# A minibinder against a bacterial GNAT-family acetyltransferase

The target is a bacterial acetyltransferase of the GNAT family.

Target sequence: MEEFMELTYKNIKEISQERLVDLFKSVEWESANYPAQLVQAIKNYGSVFSAWDNDKCVGLVASMDDSIMVAYVHYVLVNPQYQKYGIGKKLMQMMLEHYKDYHKVCLIGVNTAVGFYEHLGFEVNEKAKPMFYLNKNY

Starting binder sequence: RLPLSKLKDENFEAVEDDDGYVLFIYKNEKDGSLTVGMLFKPFEELSEEEIKENFKIFKERVRRRLQ

Predicted starting complex, target first:
């Protein structure tokens, strides 16, 4: 009987609609309601790191970037049933290594995740506020 | 206590993470993916024999998938 959880981490942007929707639904994110747009958006990101339990996508970190100076991490999500295996930390570390020569990596963290990001080396910017212009009702 | 660095074998290795768990790692050089096996008990609760046996199982499983 095996005594370990096995996960595969990938740097791919071609992820099936079914896999993406299942992952986004597991965390109840609104992007799951726009499946075709989600697939296309992920393909257009600057980087996408994913975690897999066999054929099931259980985690994703996706970032937009300018290819040289700045990255914005937009999606950080892990299927709630998989949250004790360090998946989020591993995906973020892969992303930070990918952007190691960029000037900065930015994100907007929900309040409950600030400690998680701070342990990864992120700092809260007290001199700025996030600003959204919303074209869709969420 | 077994130094995990002694388990390195080709593209297979074992490390202890920040939370004290043992991770087996395989890096696929063809596509850049990483396969990770995380043992369910922390390193301090594992015997040398448990670690070696699970490392063997992890390597066998990865090798079979590559064939």
């Amino acid at each position: 009987m095996e005594e370990f959880m096995e996960l595969t981490y990938k740097n791919i942007k071609e992820i099936s609609q079914e896999r993406l929707v299942d992952l986004f639904k597991s965390v109840e994110w609104e992007s799951a309601n726009y499946p075709a747009q989600l697939v296309q958006a992920i393909k257009n990101y600057g980087s996408v790191f994913s975690a897999w339990d066999n054929d099931k996508c259980v985690g994703l970190v996706a970032s937009m970037d300018d290819s040289i100076m700045v990255a914005y991490v937009h999606y950080v999500l892990v299927n709630p049933q998989y949250q004790k295996y360090g998946i989020g930390k591993k995906l973020m570390q892969m992303m930070l290594e990918h952007y190691k020569d960029y000037h900065k990596v930015c994100l907007i963290g929900v309040n409950t995740a600030v400690g998680f990001y701070e342990h990864l080396g992120f700092e809260v910017n007290e001199k700025a506020k996030p600003m959204f212009y919303l074209n869709k009702n969420y | 206590r077994l130094p995990l660095s002694k388990l390195k074998d080709e593209n297979f290795e074992a490390v202890e993470d920040d939370d004290g768990y043992v991770l087996f790692i395989y890096k696929n050089e063809k596509d850049g993916s990483l396969t990770v096996g995380m043992l369910f008990k922390p390193f301090e609760e594992l015997s040398e024999e448990e670690i070696k046996e699970n490392f063997k199982i992890f390597k066998e499983r990865v090798r079979r998938r590559l064939q």

Every structure here, and every verdict on how a mutation affects binding, comes from computation rather than measurement.

## The loop at position 18 and the helix

The first mutant carries Asp18Trp, in a binder loop where the aspartate forms a salt bridge with target Lys89. It is predicted to destabilize the complex. The tryptophan lies against target Lys89, His119 and Leu120, but that apparently does not repay the lost charge pair. Binder Thr35 also loses its hydrogen bond to target Thr8. The starting design remains the parent sequence, which is replaced only when a mutant improves on it.

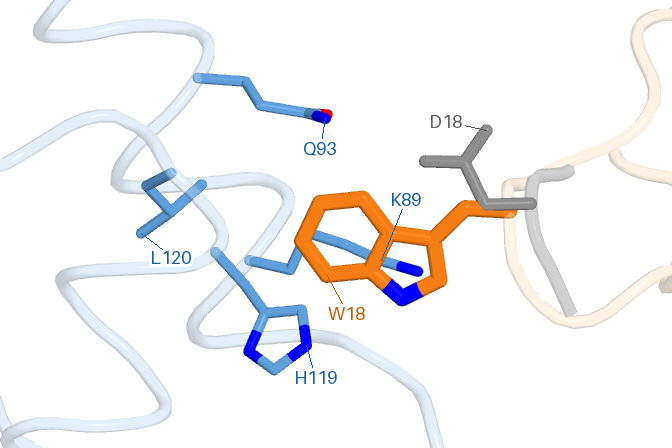
Asp18Trp, with the old side chain gray, the new one orange, and target Lys89, Gln93, His119 and Leu120 blue. Throughout, dashed lines are the polar contacts of just the one model drawn; the description keeps to bonds found in a majority of the models.

Phe58Gln and Arg65Phe both alter the binder's helix, where Phe58 rests on target Phe4 and Arg65 pairs with target Glu6. The predicted destabilization is large. The binder can no longer be placed reliably, so there are no new contacts to read, though removing an aromatic contact and a salt bridge together is a plausible cause.

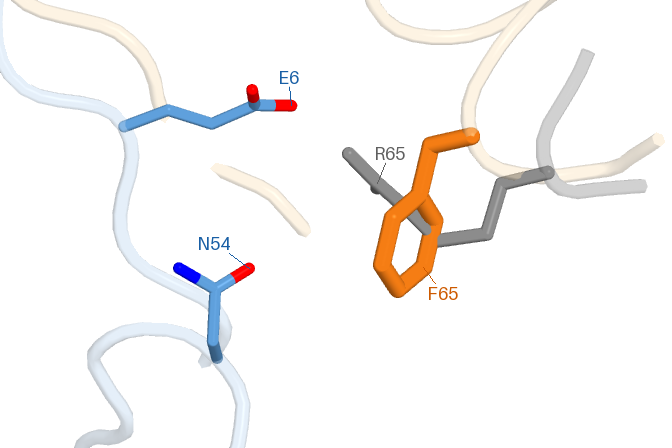
Arg65Phe, shown with Glu6 and Asn54 of the target.

## The strand beside target Tyr9

Leu34Glu comes with Phe58Ile. Leu34, in the binder's third strand, shares a backbone hydrogen bond with target Tyr9, while Phe58 touches target Phe4. The pair is predicted to destabilize the complex. Both contacts survive, and Glu34 adds a salt bridge to target Lys90, but binder Phe40 and Asn54 lose their hydrogen bonds to the backbone of target Glu3. Loosening at that end may outweigh the new charge pair.

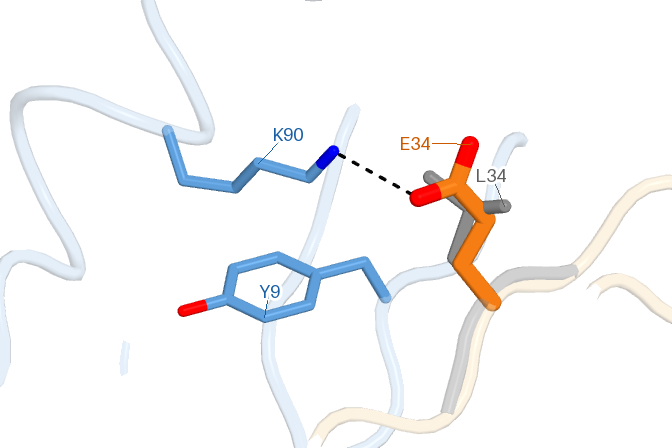
Leu34Glu, shown with target Tyr9 and Lys90.

Leu34Ile changes the same strand position, together with Ile57Pro at a helix residue that leans on target Phe4. Predicted stability is essentially unchanged. Ile34 keeps the backbone bond, Pro57 makes no lasting contact, and binder Asn54 lets go of target Glu3 and Phe4. Binder Phe24 and Phe58 pick up target Phe4 and Glu6, respectively. Proline usually disturbs a helix, so gains and losses may be cancelling.

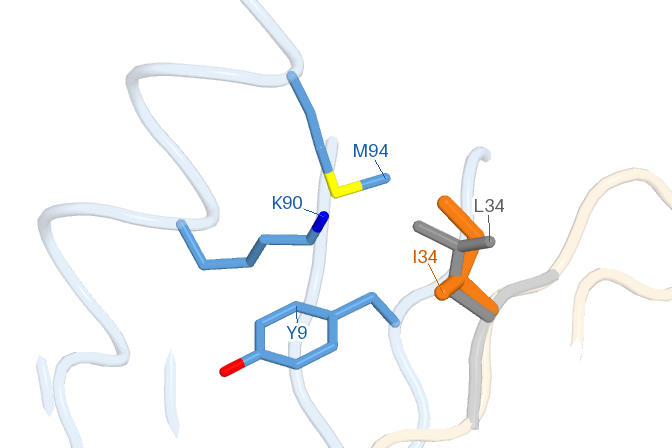
Leu34Ile, shown with target Tyr9, Lys90 and Met94.

Next comes Leu34Ile alone, again opposite target Tyr9. It is predicted to stabilize the complex and enters the parent sequence. The contacts are unchanged and do not explain the gain, although a β-branched side chain may help hold the strand in shape. By comparison, Ile57Pro seems to have cancelled this benefit in the previous mutant.

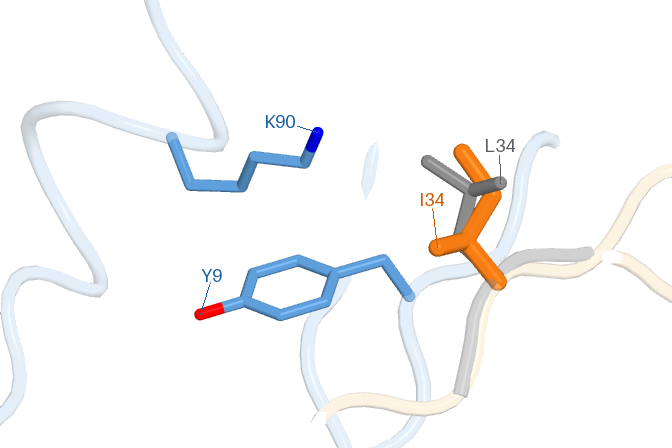
Leu34Ile, shown with target Tyr9 and Lys90.

Ser33Trp replaces a strand serine that only grazes target Thr8, Tyr9 and Lys10, and Phe58Leu removes the ring beside target Phe4. Together they are predicted to destabilize the complex severely. No dependable binding geometry emerges, so this mutant alone cannot tell us which mutation is responsible.

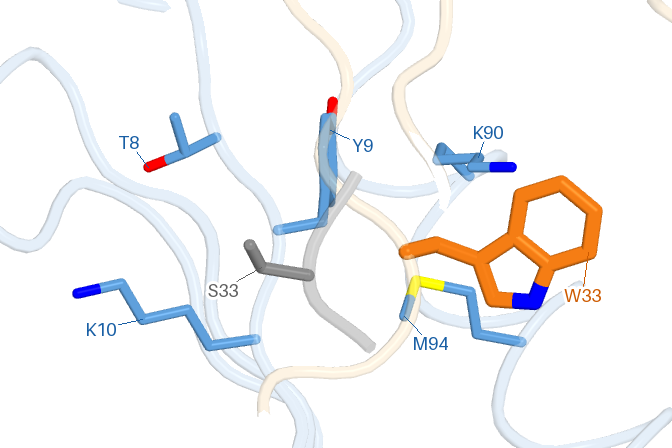
Ser33Trp, shown with target Thr8, Tyr9, Lys10, Lys90 and Met94.

## The strand and loop near target Phe4 and Tyr85

Gly37Asn is combined with Phe40Leu. The strand glycine hardly reaches target Phe4, Met5 and Glu6. Phe40, in the following loop, covers target Glu3, Phe4 and Met5 and shares a backbone hydrogen bond with Glu3. This mutant is predicted to stabilize the complex, and both mutations are carried forward.

Asn37 now touches target Phe4 and Glu6 and hydrogen-bonds to the latter, while Leu40 keeps the backbone bond and trades target Met5 for Tyr85. Binder Lys41 and Leu46 engage target Glu2 through a salt bridge and packing, respectively. These gains seem to outweigh binder Glu50 approaching that same negative charge, and binder Leu39, Asn54 and Ile57 easing off target Phe4. Neither mutation can be credited alone.

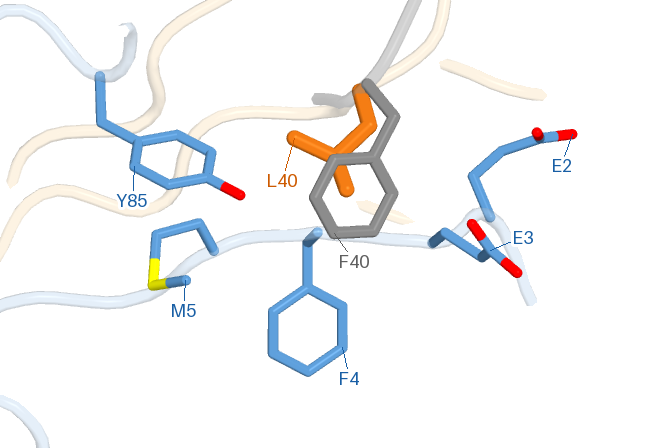
Phe40Leu, shown with target Glu2, Glu3, Phe4, Met5 and Tyr85.

The next mutant combines Lys6Glu, Asn37Ala and Met38Asn. Binder Lys6 sits in a loop without steady target contact, and Asn37 meets target Phe4 and Glu6. Met38 pairs its backbone with target Met5 and lays its side chain on target Tyr85. The complex is predicted to be destabilized. Ala37 retains only Phe4, Asn38 loses Tyr85, and binder Leu40 slips from target Glu3 and Phe4 onto Met5. The shorter side chains probably support this end of the strand less well.

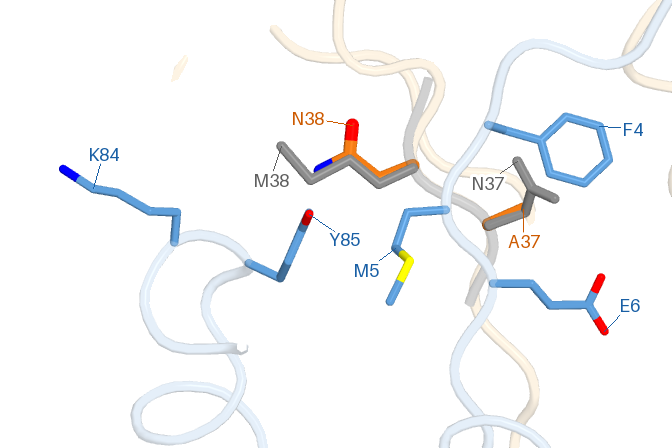
Met38Asn and Asn37Ala, shown with target Phe4, Met5, Glu6, Lys84 and Tyr85.

Met38Leu and Leu40Ile change both residues that touch target Tyr85. The prediction is a strongly destabilized complex. Their backbone hydrogen bonds persist, but neither new side chain reaches the tyrosine, which suggests that shape and reach matter here beyond simple hydrophobicity.

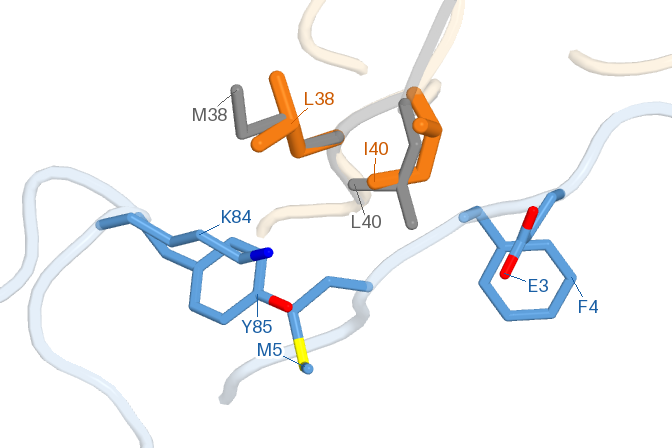
Leu40Ile and Met38Leu, shown with target Glu3, Phe4, Met5, Lys84 and Tyr85.

Ile34Ala, Leu40Tyr and Leu46Ala arrive together. Ile34 pairs with target Tyr9, Leu40 contacts target Glu3, Phe4 and Tyr85, and the loop residue Leu46 touches target Glu2. These mutations are predicted to destabilize the complex greatly, leaving its arrangement uncertain. Two truncations plus a bulkier, more polar residue at 40 may disturb both ends of the strand.

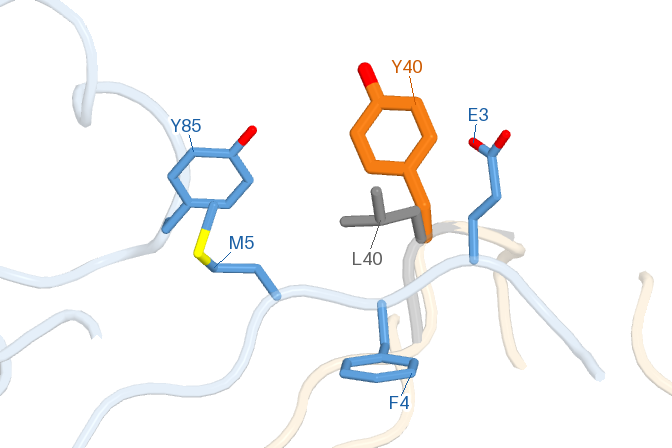
Leu40Tyr, overlaid on the parent sequence's pose, with target Glu3, Phe4, Met5 and Tyr85.

## Around target Thr8 and Lys10

Glu10Gly, in a binder loop, and Phe55Trp, in the helix, alter residues with no persistent target contact. With them comes Ser33Trp, at the serine that skims target Thr8, Tyr9 and Lys10. The mutant is predicted to stabilize the complex, and all three mutations join the parent sequence. Trp33 spreads over target Thr8, Lys10 and Ile12, although binder Thr35 loses its hydrogen bond to Thr8. Gly10 and Trp55 stay off the target, making the indole at 33 an attractive but unproven explanation. Its acceptance here also casts suspicion on Phe58Leu in the earlier pairing.

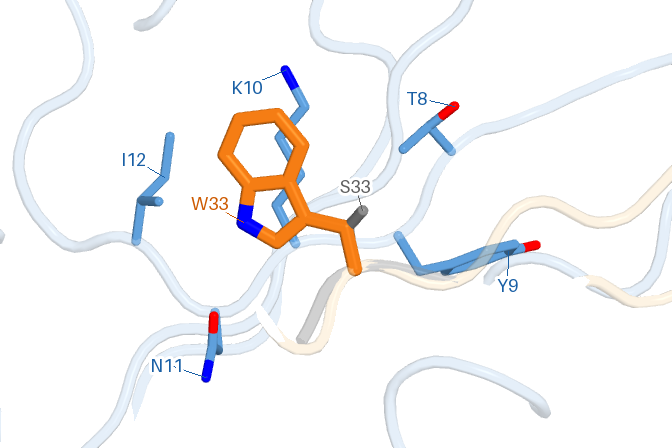
Ser33Trp, shown with target Thr8, Tyr9, Lys10, Asn11 and Ile12.

Trp33Met changes only the residue lying across target Thr8, Lys10 and Ile12. It is predicted to destabilize the complex. Methionine keeps the first two contacts but misses Ile12, and the salt bridge from binder Lys41 to target Glu2 disappears. The tryptophan itself therefore contributes, probably through its broad, flat surface.

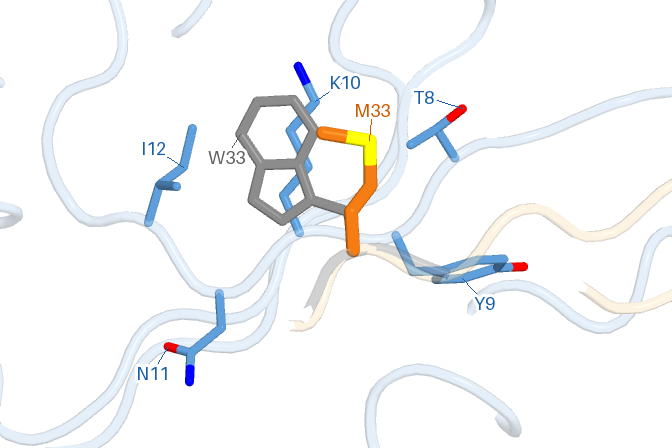
Trp33Met, shown with target Thr8, Tyr9, Lys10, Asn11 and Ile12.

Thr35Ser removes a methyl group from a strand residue resting against target Glu6. The predicted loss of stability is large. Ser35 hydrogen-bonds to Glu6 and binder Arg65 to target Thr8, yet binder Trp33 loses target Ile12, and binder Lys41 and Leu46 release target Glu2. Threonine's branch may steady the strand in a way that distant contacts depend on.

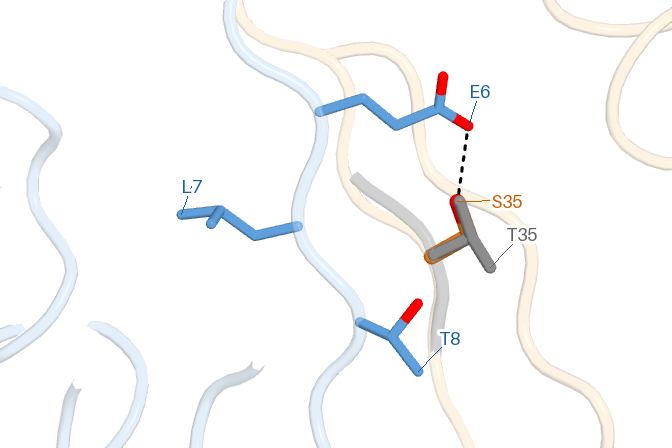
Thr35Ser, shown with target Glu6, Leu7 and Thr8.

## The paired strand and its flanking contacts

Met38Val and Leu40Phe alter the two contacts with target Tyr85, while Phe58Tyr changes a helix residue that now only brushes target Glu6. The combination is predicted to destabilize the complex sharply, and no trustworthy structure results. Phenylalanine at 40 was accommodated in the starting design, so the shortened side chain at 38 or the added hydroxyl at 58 may share the blame.

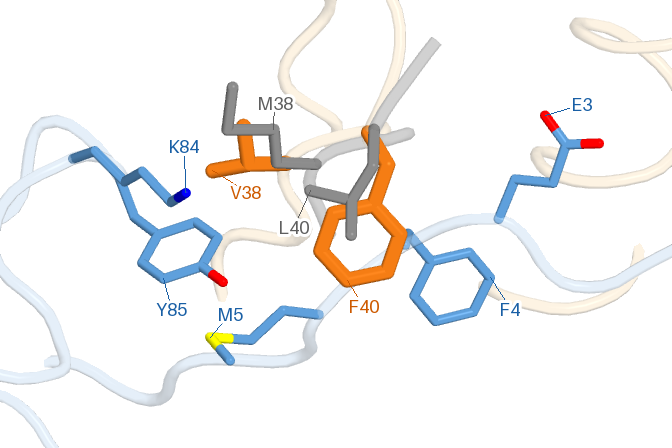
Leu40Phe and Met38Val, shown with target Glu3, Phe4, Met5, Lys84 and Tyr85.

Asp18Ala removes the charge partner of target Lys89. Alongside it, Val36Ala trims a strand residue that pairs with the backbone of target Leu7 and sits against target Tyr9. Strong destabilization is predicted, with no well-defined placement of the binder. Losing a salt bridge and hydrophobic strand packing at once is a likely cause.

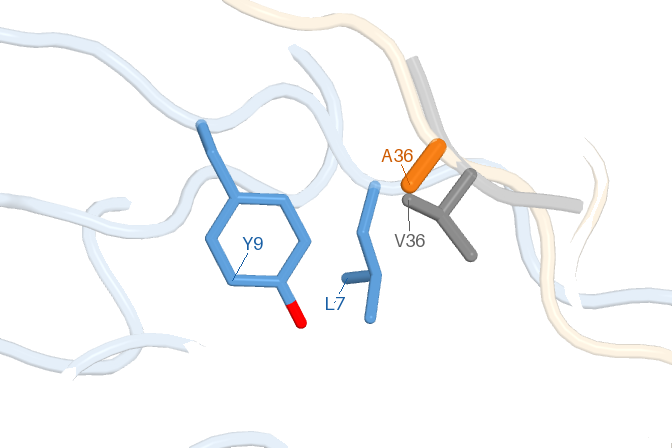
Val36Ala, shown with target Leu7 and Tyr9.

Asp18Glu lengthens the acidic side chain facing target Lys89. It is predicted to leave stability about the same, and the parent sequence keeps aspartate. The salt bridge persists, suggesting that charge matters more than exact length in this loop.

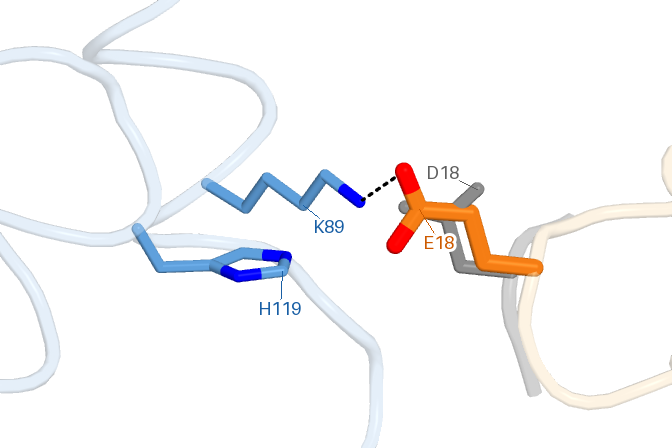
Asp18Glu, shown with target Lys89 and His119.

Ile34Lys and Leu40Ile change the residue paired with target Tyr9 and the one against target Glu3, Phe4 and Tyr85. They are predicted to destabilize the complex markedly, and the model is too uncertain to yield contacts. Since glutamate at 34 could reach target Lys90, lysine there may be repelled, but isoleucine at 40 could also contribute.

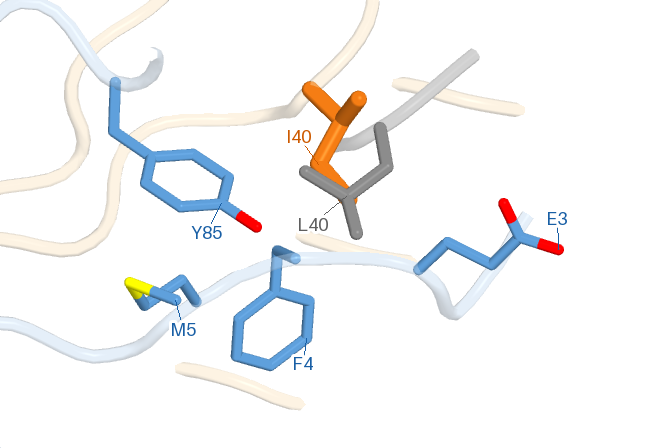
Leu40Ile, shown with target Glu3, Phe4, Met5 and Tyr85.

Met38Ile, at the strand contact with target Tyr85, accompanies Glu50Trp, at the helix glutamate close to target Glu2. The predicted complex is much less stable. Ile38 still touches the tyrosine, and binder Trp50 and Leu39 meet target Phe4. However, binder Asn37 and Asn54 lose their hydrogen bonds to target Glu6 and the Glu2 backbone, respectively. Relieving the charge repulsion apparently does not compensate for this rearrangement.

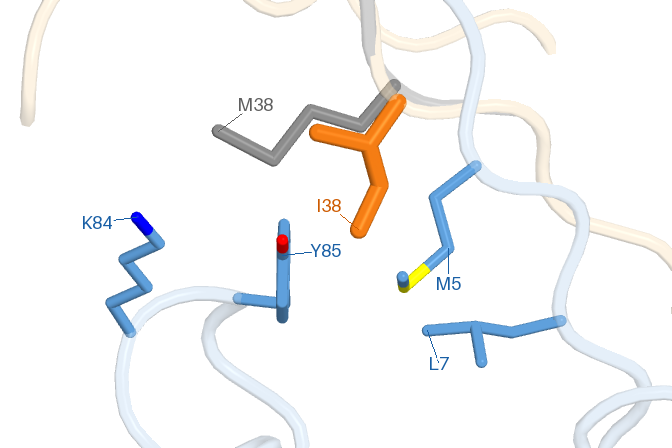
Met38Ile, shown with target Met5, Leu7, Lys84 and Tyr85.

Leu39Phe enlarges a strand residue that makes only glancing contact with target Glu2, Glu3 and Phe4. It is predicted to destabilize the complex strongly. The ring settles against Glu2 and Phe4, and binder Asn54 also reaches Phe4, but the same hydrogen bonds from binder Asn37 and Asn54 are lost. Extra bulk here seems to pull polar partners out of alignment.

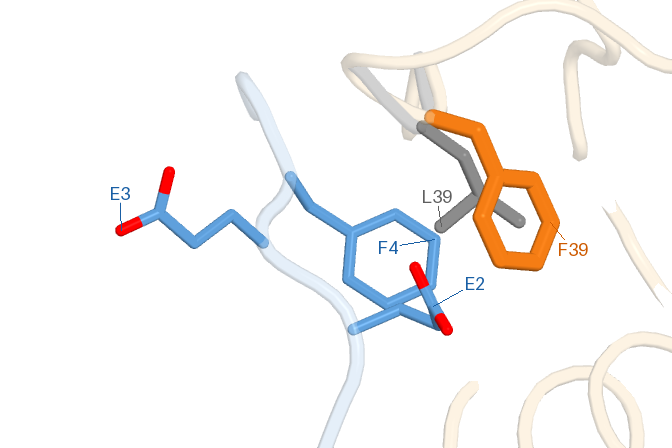
Leu39Phe, shown with target Glu2, Glu3 and Phe4.

## The interface as a whole

The best design carries Glu10Gly, Ser33Trp, Leu34Ile, Gly37Asn, Phe40Leu and Phe55Trp, and is predicted to form a far more stable complex than the starting binder.

Final binder sequence: RLPLSKLKDGNFEAVEDDDGYVLFIYKNEKDGWITVNMLLKPFEELSEEEIKENWKIFKERVRRRLQ

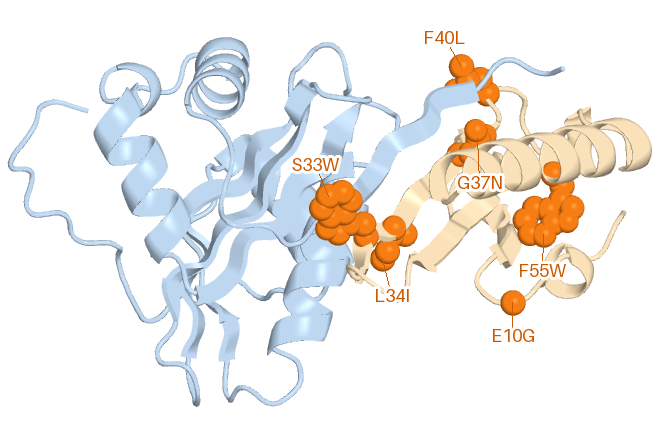
The final complex, with the target pale blue, the binder pale orange, and side chains that differ from the start as orange spheres.

The predictions favor a binder that pairs with the target's N-terminal strand, with backbone hydrogen bonds from binder positions 34, 36, 38 and 40 to target Tyr9, Leu7, Met5 and Glu3. Single mutations support tryptophan over methionine at 33, isoleucine over leucine at 34, threonine over serine at 35, and leucine over phenylalanine at 39. Combined mutations point less directly to valine at 36, a hydrogen-bonding asparagine at 37, and methionine at 38 with leucine at 40, both reaching target Tyr85.

Around that strand, the favored design offers complementary charges: an acid at 18 for target Lys89, Lys41 for target Glu2, and Arg61 and Arg65 for target Glu6. The predictions argue against proline at 57 and added bulk at 39. They also caution against charge at 34, tryptophan at 50 and replacing Phe58, though these were tried only alongside other mutations. Throughout, a new contact is seldom predicted to help when it displaces the polar interactions with target Glu2, Glu3 and Glu6.